# Varying a nanobody against a restriction endonuclease subunit

How does a binder hold a surface that is partly greasy and partly polar? This site on restriction endonuclease subunit R from Cyanophyceae mixes a proline-rich loop and hydrophobic helix residues with amides and charges. Covering nonpolar surface is generally favorable, but any polar group buried along the way gives up water and needs a new partner.

The target sequence is: MPYSKFTLSRAVDDFQLTLVEGERFLPDVPPINPTPLLKDTLKETLPWAIAVSSEKARSEGIINPVLLEVKRQLNGKISVFSGEEFNVQPEAELTGYVDFLISRSPEQLFIKAPAVVLVEAKKEDLKPALGQCLAEMVAAQRFNQQKQQPVSAIYGTVTSGTVWRFLKLEGQFVTIDLRDYPLPPVEQILGFLIWMVQND

The starting nanobody (VHH) is: ELQLVESGGGLVQAGGSLTVSCAASGFTLGDYVMHWSRQAPGKERELVATILPNGSTYYADTVKGRFTISRDNAKNTLYLQMNSLKPEDTAMYYCARPGSSKGKDPYWGQGTQVTVSG

The two are predicted to dock like this:
């Protein structure tokens, strides 16, 4: 509810952020080959999710398998939360449910700092979701500060599973990458996600 | 303090072999994606090899089948075994860890020079 009320302009204004434009922030990282498990899963679920095309089908059939692969490739040393309540600062409207959150902690029973990547799932148009994703990233930044586990940057993505757009929040500076990135192929998306999780 | 120190470079005949090493301190090397990159004079830096915490490895097409990335977690050390070396493999070799929050260069060492003659 409150996270979904944020437009991009409102999030920028309410949290006194500065949009940094005209620059790609994602580095040239290598594509990462999927494990056989992800490869076989997507062979089945990617065509299914595209055909059914609901936000939930794309979340279940594309986004979640990709995020669990990140955990698998990092040897289980991070955690992925799905559909989790994330209430950080209700007086700032930083409350509600997030579609996916990656914590750099392996703890799975509750969200343990530092929260490092926020993922907002959409069926189609990604632009309306940028404000919500940014508000969730601000919440993660403040959560980490409250837990005395600050990080230099919070990353985010808005995605339909087949198109991914990436965001970075560093201090009060917000960068939205110039490009949208396709899936397939999955290899570059894995490269970016793993880099974002480990970049501190 | 995070540090990466490459060593083991040198002069080698074409067709020969060489292993370069990267000692890491200030973090657990086995928990991170680690890379070897190289830069020849006047050229852009090229990613050569990658190893992930789960042990998966990846190689640039130019070195696939000839180079092997590995690590020794007990020694917190990354390795690149280079076989069937060619003159075009001549470069400064760097190990790297994903990005730095301090806004400095990525966590790169000073590099170790590999020169392939012949």
């Amino acid at each position: 509810m409150p996270y979904s009320k944020f437009t991009l302009s409102r999030a920028v204004d309410d949290f006194q952020l500065t949009l940094v434009e005209g620059e790609r922030f994602l580095p040239d990282v290598p594509p990462i080959n999927p494990t056989p498990l992800l490869k076989d899963t997507l062979k089945e679920t990617l065509p299914w999710a595209i055909a059914v095309s609901s936000e939930k089908a794309r979340s279940e059939g594309i986004i979640n398998p990709v995020l669990l692969e990140v955990k698998r490739q990092l040897n289980g040393k991070i955690s992925v939360f799905s559909g989790e309540e994330f209430n950080v600062q209700p007086e700032a409207e930083l409350t509600g449910y997030v579609d996916f959150l990656i914590s750099r902690s392996p703890e799975q029973l509750f969200i343990k700092a530092p929260a490092v990547v926020l993922v907002e799932a959409k069926k189609e148009d990604l632009k309306p979701a940028l404000g919500q994703c940014l508000a969730e990233m601000v919440a993660a930044q403040r959560f980490n500060q409250q837990k005395q586990q600050p990080v230099s940057a919070i990353y985010g993505t808005v995605t339909s599973g087949t198109v991914w757009r990436f965001l970075k929040l560093e201090g009060q500076f917000v960068t939205i990458d110039l490009r949208d990135y396709p899936l397939p192929p999955v290899e570059q998306i894995l490269g970016f996600l793993i880099w974002m999780v480990q970049n501190d | 303090e995070l540090q990466l120190v490459e060593s083991g470079g040198g002069l080698v005949q074409a067709g020969g072999s060489l292993t370069v090493s990267c000692a890491a301190s200030g973090f657990t090397l086995g928990d991170y994606v680690m890379h070897w990159s190289r830069q020849a004079p006047g050229k852009e830096r090229e990613l050569v090899a990658t190893i992930l915490p789960n042990g998966s490895t990846y190689y640039a097409d130019t070195v696939k089948g000839r180079f092997t990335i590995s690590r020794d977690n007990a020694k917190n050390t990354l390795y690149l075994q280079m076989n069937s070396l060619k003159p075009e493999d001549t470069a400064m070799y760097y190990c790297a860890r994903p990005g730095s929050s301090k806004g400095k260069d990525p966590y790169w060492g000073q590099g170790t020079q590999v020169t392939v003659s012949g």

All the structures and binding outcomes here are computed predictions rather than measurements. Numbering runs sequentially along each chain, not by an antibody scheme. Each mutant is made from the best design so far and compared with it.

## N54H

The binder's N54, in CDR2, lies against target Q73 and hydrogen-bonds to it, both backbone to backbone and through a side chain. What happens to binding in the N54H mutant? It likely stays put, and we keep the starting design.

Histidine retains the backbone bond and rests against target R72 and Q73, while binder Y58 picks up target P31. The side-chain hydrogen bond disappears, so it may be worth little, or the added contact may make up for it.

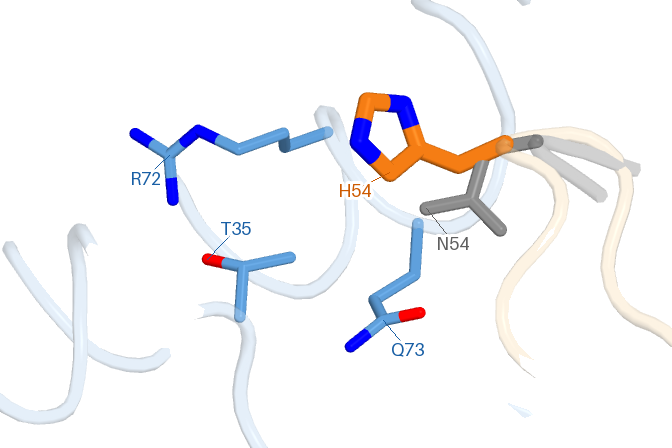
N54H is shown near target T35, R72 and Q73, with the old side chain gray, the new one orange and the target's residues blue. In every panel, a dashed line is a polar contact in that particular model; the discussion ignores those that don't recur across predictions.

## P106F

In the binder's CDR3, P106 makes no lasting contact with the target. Is binding impaired by P106F? Not at all; it is predicted to be greatly enhanced, and this mutant becomes the best design so far.

The phenylalanine settles against target W195. Its neighbors join in: binder P98 also meets W195, and binder D105 touches target P27 and forms a backbone hydrogen bond with W195. The ring probably covers hydrophobic surface that was going unused, and removing proline may also let the loop sit closer.

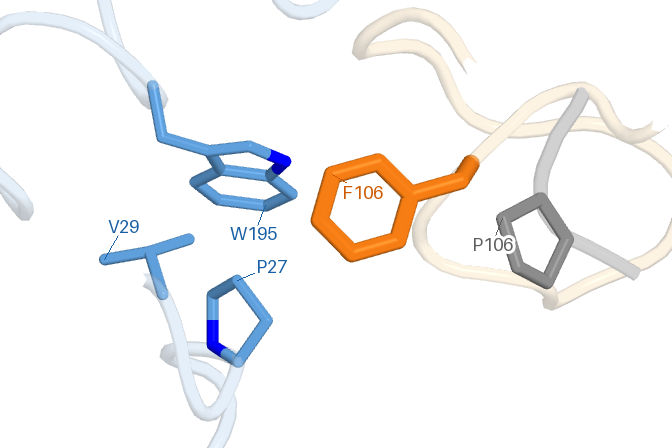
P106F is shown with target P27, V29 and W195.

## R97S

The binder's R97, also in CDR3, forms a salt bridge with target D200. Suppose we claim that R97S would impair recognition of the target. True? True, predicted recognition is severely impaired, and arginine stays.

Serine holds no steady contact, and binder P98 loses its contact with target W195. A short, neutral side chain cannot replace arginine's reach or charge, and the bridge may also help to position the neighboring loop.

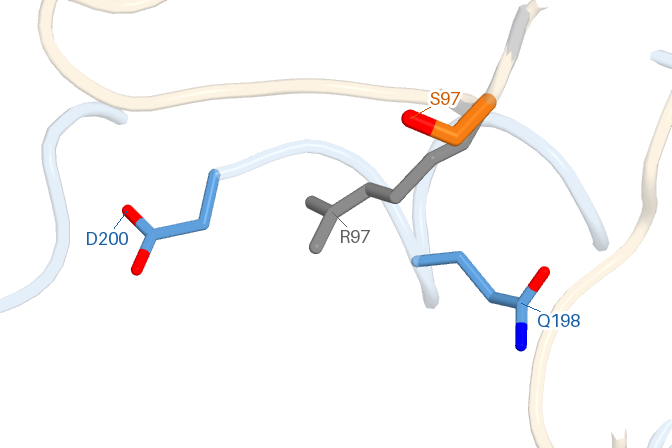
R97S is shown with target Q198 and D200.

## D31G

In CDR1, binder D31 lies against target K77 in a salt bridge and makes a backbone hydrogen bond to target Q198. Following D31G, how does the binder compare with the best design so far? It is predicted to bind worse, so the change is dropped.

Glycine preserves the bond to Q198, which needs no side chain on the binder's part, but loses K77 entirely. The missing charge pair is the likely cost, perhaps along with a floppier loop.

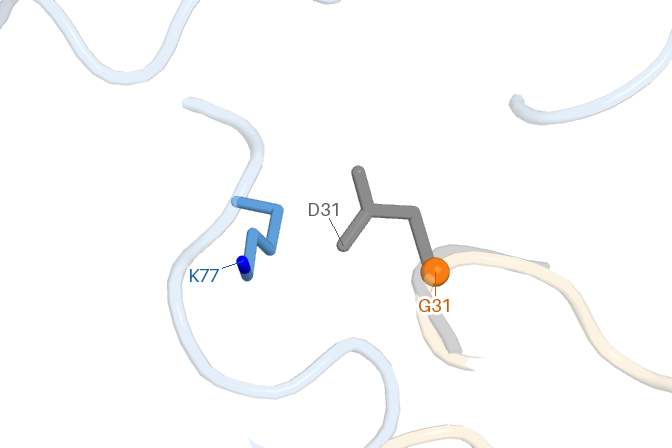
D31G is shown with target K77.

## P53Y

The binder's P53, in CDR2, rests against target L74. What happens to binding in the P53Y mutant? It likely goes down sharply, and we keep proline.

The mutant cannot be placed on the target with confidence, so there are no new contacts to interpret. One plausible reading is that proline's compact ring fits beside L74 while restraining the CDR2 backbone, a combination tyrosine cannot offer.

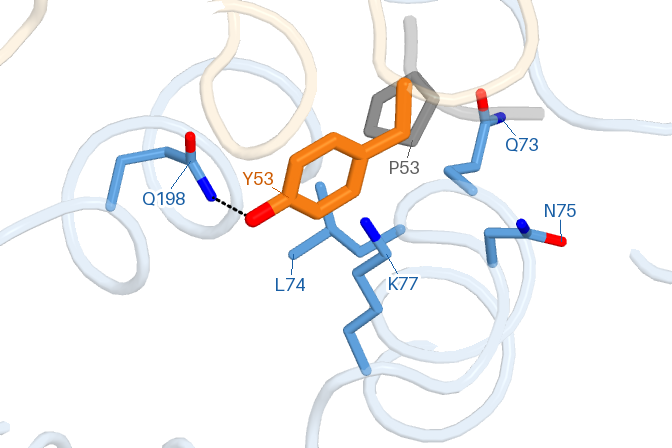
P53Y is shown with target Q73, L74, N75, K77 and Q198.

## N54V

Binder N54 hydrogen-bonds to target Q73, and N54V exchanges its amide for a branched hydrocarbon. Is binding impaired? No, it is predicted to be roughly preserved, and the best design so far is unchanged.

Valine lies against target Q73 and N75 without the hydrogen bonds. Taken with the histidine mutant, this suggests that position 54 can make do with several kinds of contact. A hydrogen bond seen in a model is not necessarily one the interface depends on.

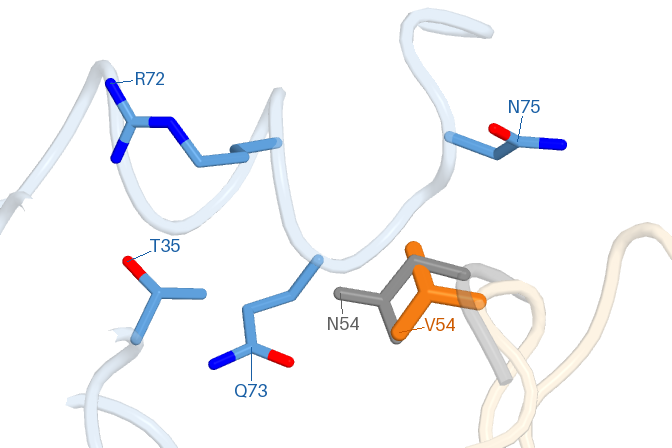
N54V is shown with target T35, R72, Q73 and N75.

## P98K

The binder's P98, in CDR3, sits against target W195 and Q198. Is it true that P98K would impair recognition? It is; the predicted loss is large, and the change is set aside.

Lysine still touches both residues, and binder S101 gains contact with target E170. However, the backbone hydrogen bonds from binder S100 to target N199 and from binder D105 to target W195 are gone. Proline probably holds CDR3 in a shape that lets other residues make their bonds.

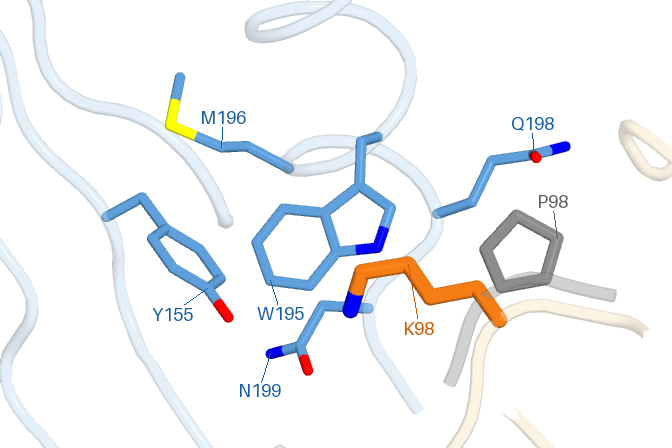
P98K is shown with target Y155, W195, M196, Q198 and N199.

## P53M

P53M puts a flexible, nonpolar side chain where the binder's proline meets target L74. How does this mutant compare with the best design so far? It is expected to bind far worse, and proline remains.

No reliable bound arrangement emerges. Methionine is ordinarily a good partner for leucine, so hydrophobic character alone seems insufficient here. Proline's shape or its hold on the backbone is more likely what counts.

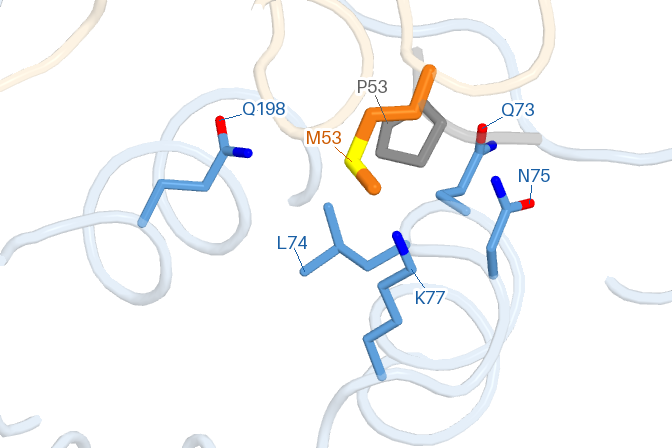
P53M is shown with target Q73, L74, N75, K77 and Q198.

## V33E

The binder's V33, in CDR1, makes a backbone hydrogen bond to target Q198. What happens to binding in the V33E mutant? It likely falls steeply, so valine is retained.

The prediction settles on no trustworthy complex, which leaves the cause uncertain. Glutamate may bring a charge close to the target's nonpolar L74, I194 and W195, where shedding water would be costly. A residue that bonds through its backbone can still have a side chain that matters.

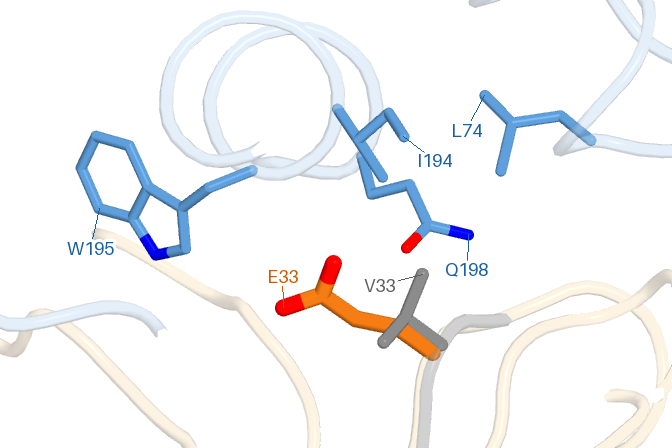
V33E is shown with target L74, I194, W195 and Q198.

## P53S

P53S replaces the binder's proline beside target L74 with a small polar residue. Is binding impaired? Yes, it is predicted to be badly impaired, and the change is not kept.

Once again, the binder's placement is too uncertain to read. Excess bulk cannot explain serine's result. With aromatic, flexible and small replacements all faring poorly, the simplest inference is that CDR2 needs the proline ring itself.

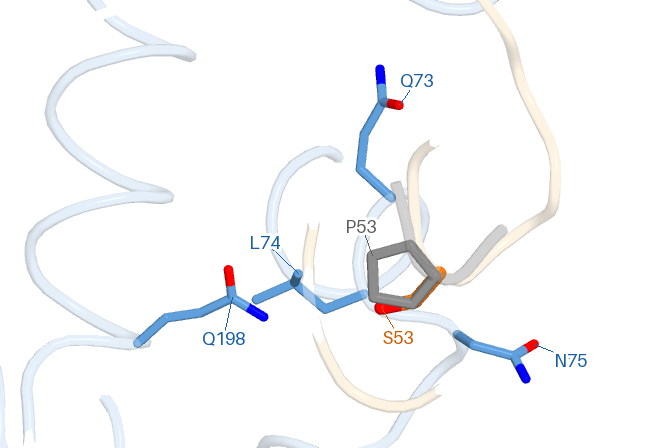
P53S is shown with target Q73, L74, N75 and Q198.

## Y107F

At the end of CDR3, binder Y107 only grazes target D200. Suppose Y107F, which removes just the hydroxyl, is said to impair recognition. True? Not true; recognition is predicted to improve, and the best design so far now carries P106F/Y107F.

The phenylalanine has no persistent contact with the target, so the contacts do not explain the gain. An effect on the loop's shape or hydration is possible, but that is conjecture.

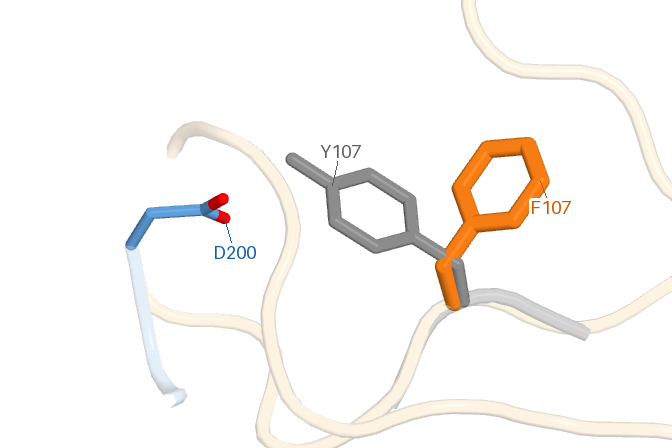
Y107F is shown with target D200.

## S56N

In CDR2, binder S56 makes only glancing contact with target Q73. Following S56N, how does the binder compare with the best design so far? It is predicted to bind better, and we carry S56N/P106F/Y107F forward.

Asparagine hydrogen-bonds to target Q73 and to the backbone of target N33. Its amide reaches farther than serine's hydroxyl and offers separate donor and acceptor groups, which probably lets it span the gap between the target's loop and helix.

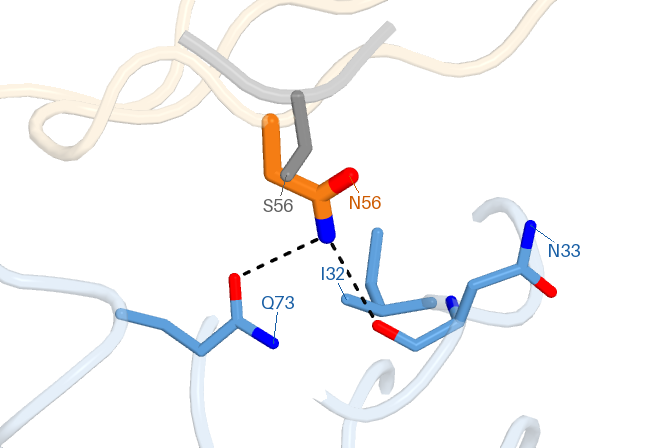
S56N is shown with target I32, N33 and Q73.

## F106L

In the best design so far, binder F106 nestles against target P27, V29 and W195. What happens to binding in the F106L mutant? It likely goes down, and phenylalanine stays.

Leucine merely brushes W195. Binder Y32 gains a hydrogen bond to target D200, but binder T50 loses target P30, and binder P53 loses its contact and backbone bond with target N75. Since neither leucine nor proline matches phenylalanine, this patch appears to favor a broad, flat ring over a smaller hydrocarbon.

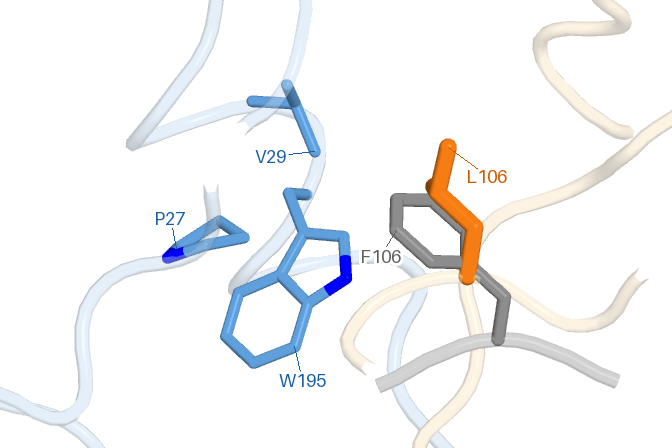
F106L is shown with target P27, V29 and W195.

## Y58A

The binder's Y58, in CDR2, now lies across target P30 and P31. Is binding impaired by Y58A? Yes, modelled binding is weaker, so we keep tyrosine.

Alanine scarcely reaches P31. Binder L47 also loses target P30, and the backbone bond between binder G99 and target D200 disappears, although binder V33 gains target I194. Aromatic faces stack well on proline rings, and removing this one probably loosens the binder's seat on the loop.

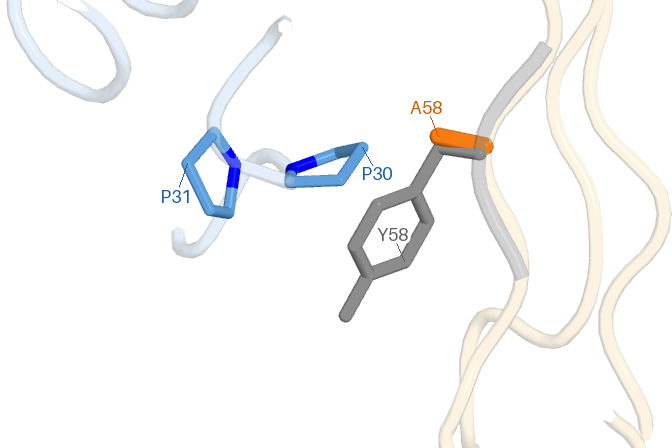
Y58A is shown with target P30 and P31.

## Y32T

In CDR1, binder Y32 leans on target Q198. Is it true that Y32T would impair recognition? It is not; predicted recognition stays about steady, and the best design so far stands.

Threonine hardly touches Q198, but binder V33 now rests against that residue, and binder D31 adds close contact with target K77. These neighbors may compensate, or the ring may contribute little to begin with.

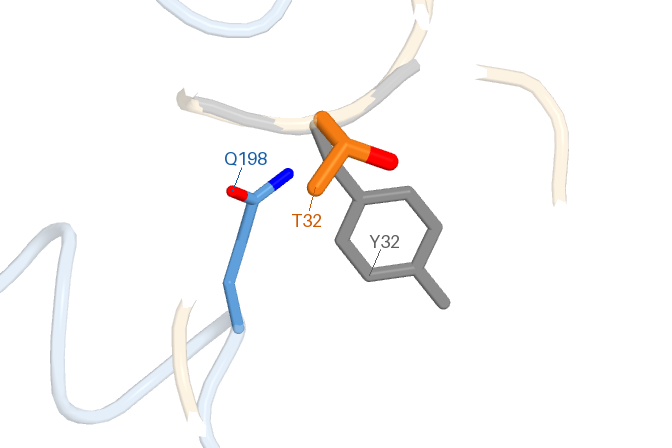
Y32T is shown with target Q198.

## S56N/P106F/Y107F and what the target wants

The best design overall carries S56N/P106F/Y107F. It is predicted to bind far better than the start, and its interface is modelled with confidence.

Its sequence is: ELQLVESGGGLVQAGGSLTVSCAASGFTLGDYVMHWSRQAPGKERELVATILPNGNTYYADTVKGRFTISRDNAKNTLYLQMNSLKPEDTAMYYCARPGSSKGKDFFWGQGTQVTVSG

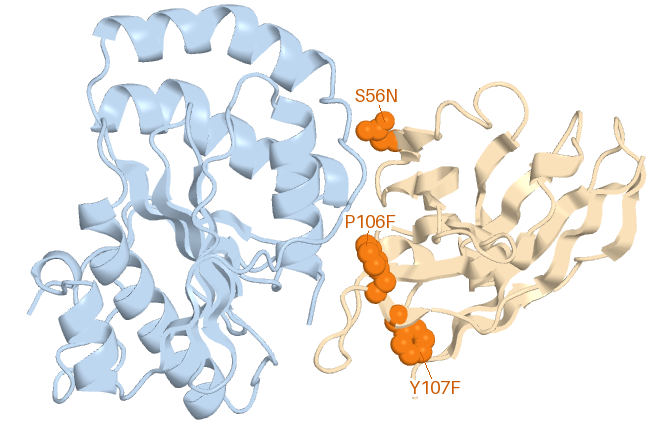
The whole final complex is shown with the target pale blue, the binder pale orange and the side chains that differ from the start as orange spheres.

The predictions favor aromatic rings over the target's nonpolar patches: binder F106 against target P27, V29 and W195, and binder Y58 against target P30 and P31. They favor matched charges, with binder R97 facing target D200 and binder D31 facing target K77. They also favor an amide at binder position 56 to link target N33 and Q73, and phenylalanine over tyrosine at binder position 107, for reasons the contacts leave open.

The binder's P53 and P98 are best kept, probably for the loop shapes they support, while its positions 32 and 54 tolerate the replacements tried. The predictions warn against replacing either proline, putting an acid at binder position 33, removing either salt bridge, or trading the rings at binder positions 58 and 106 for smaller side chains.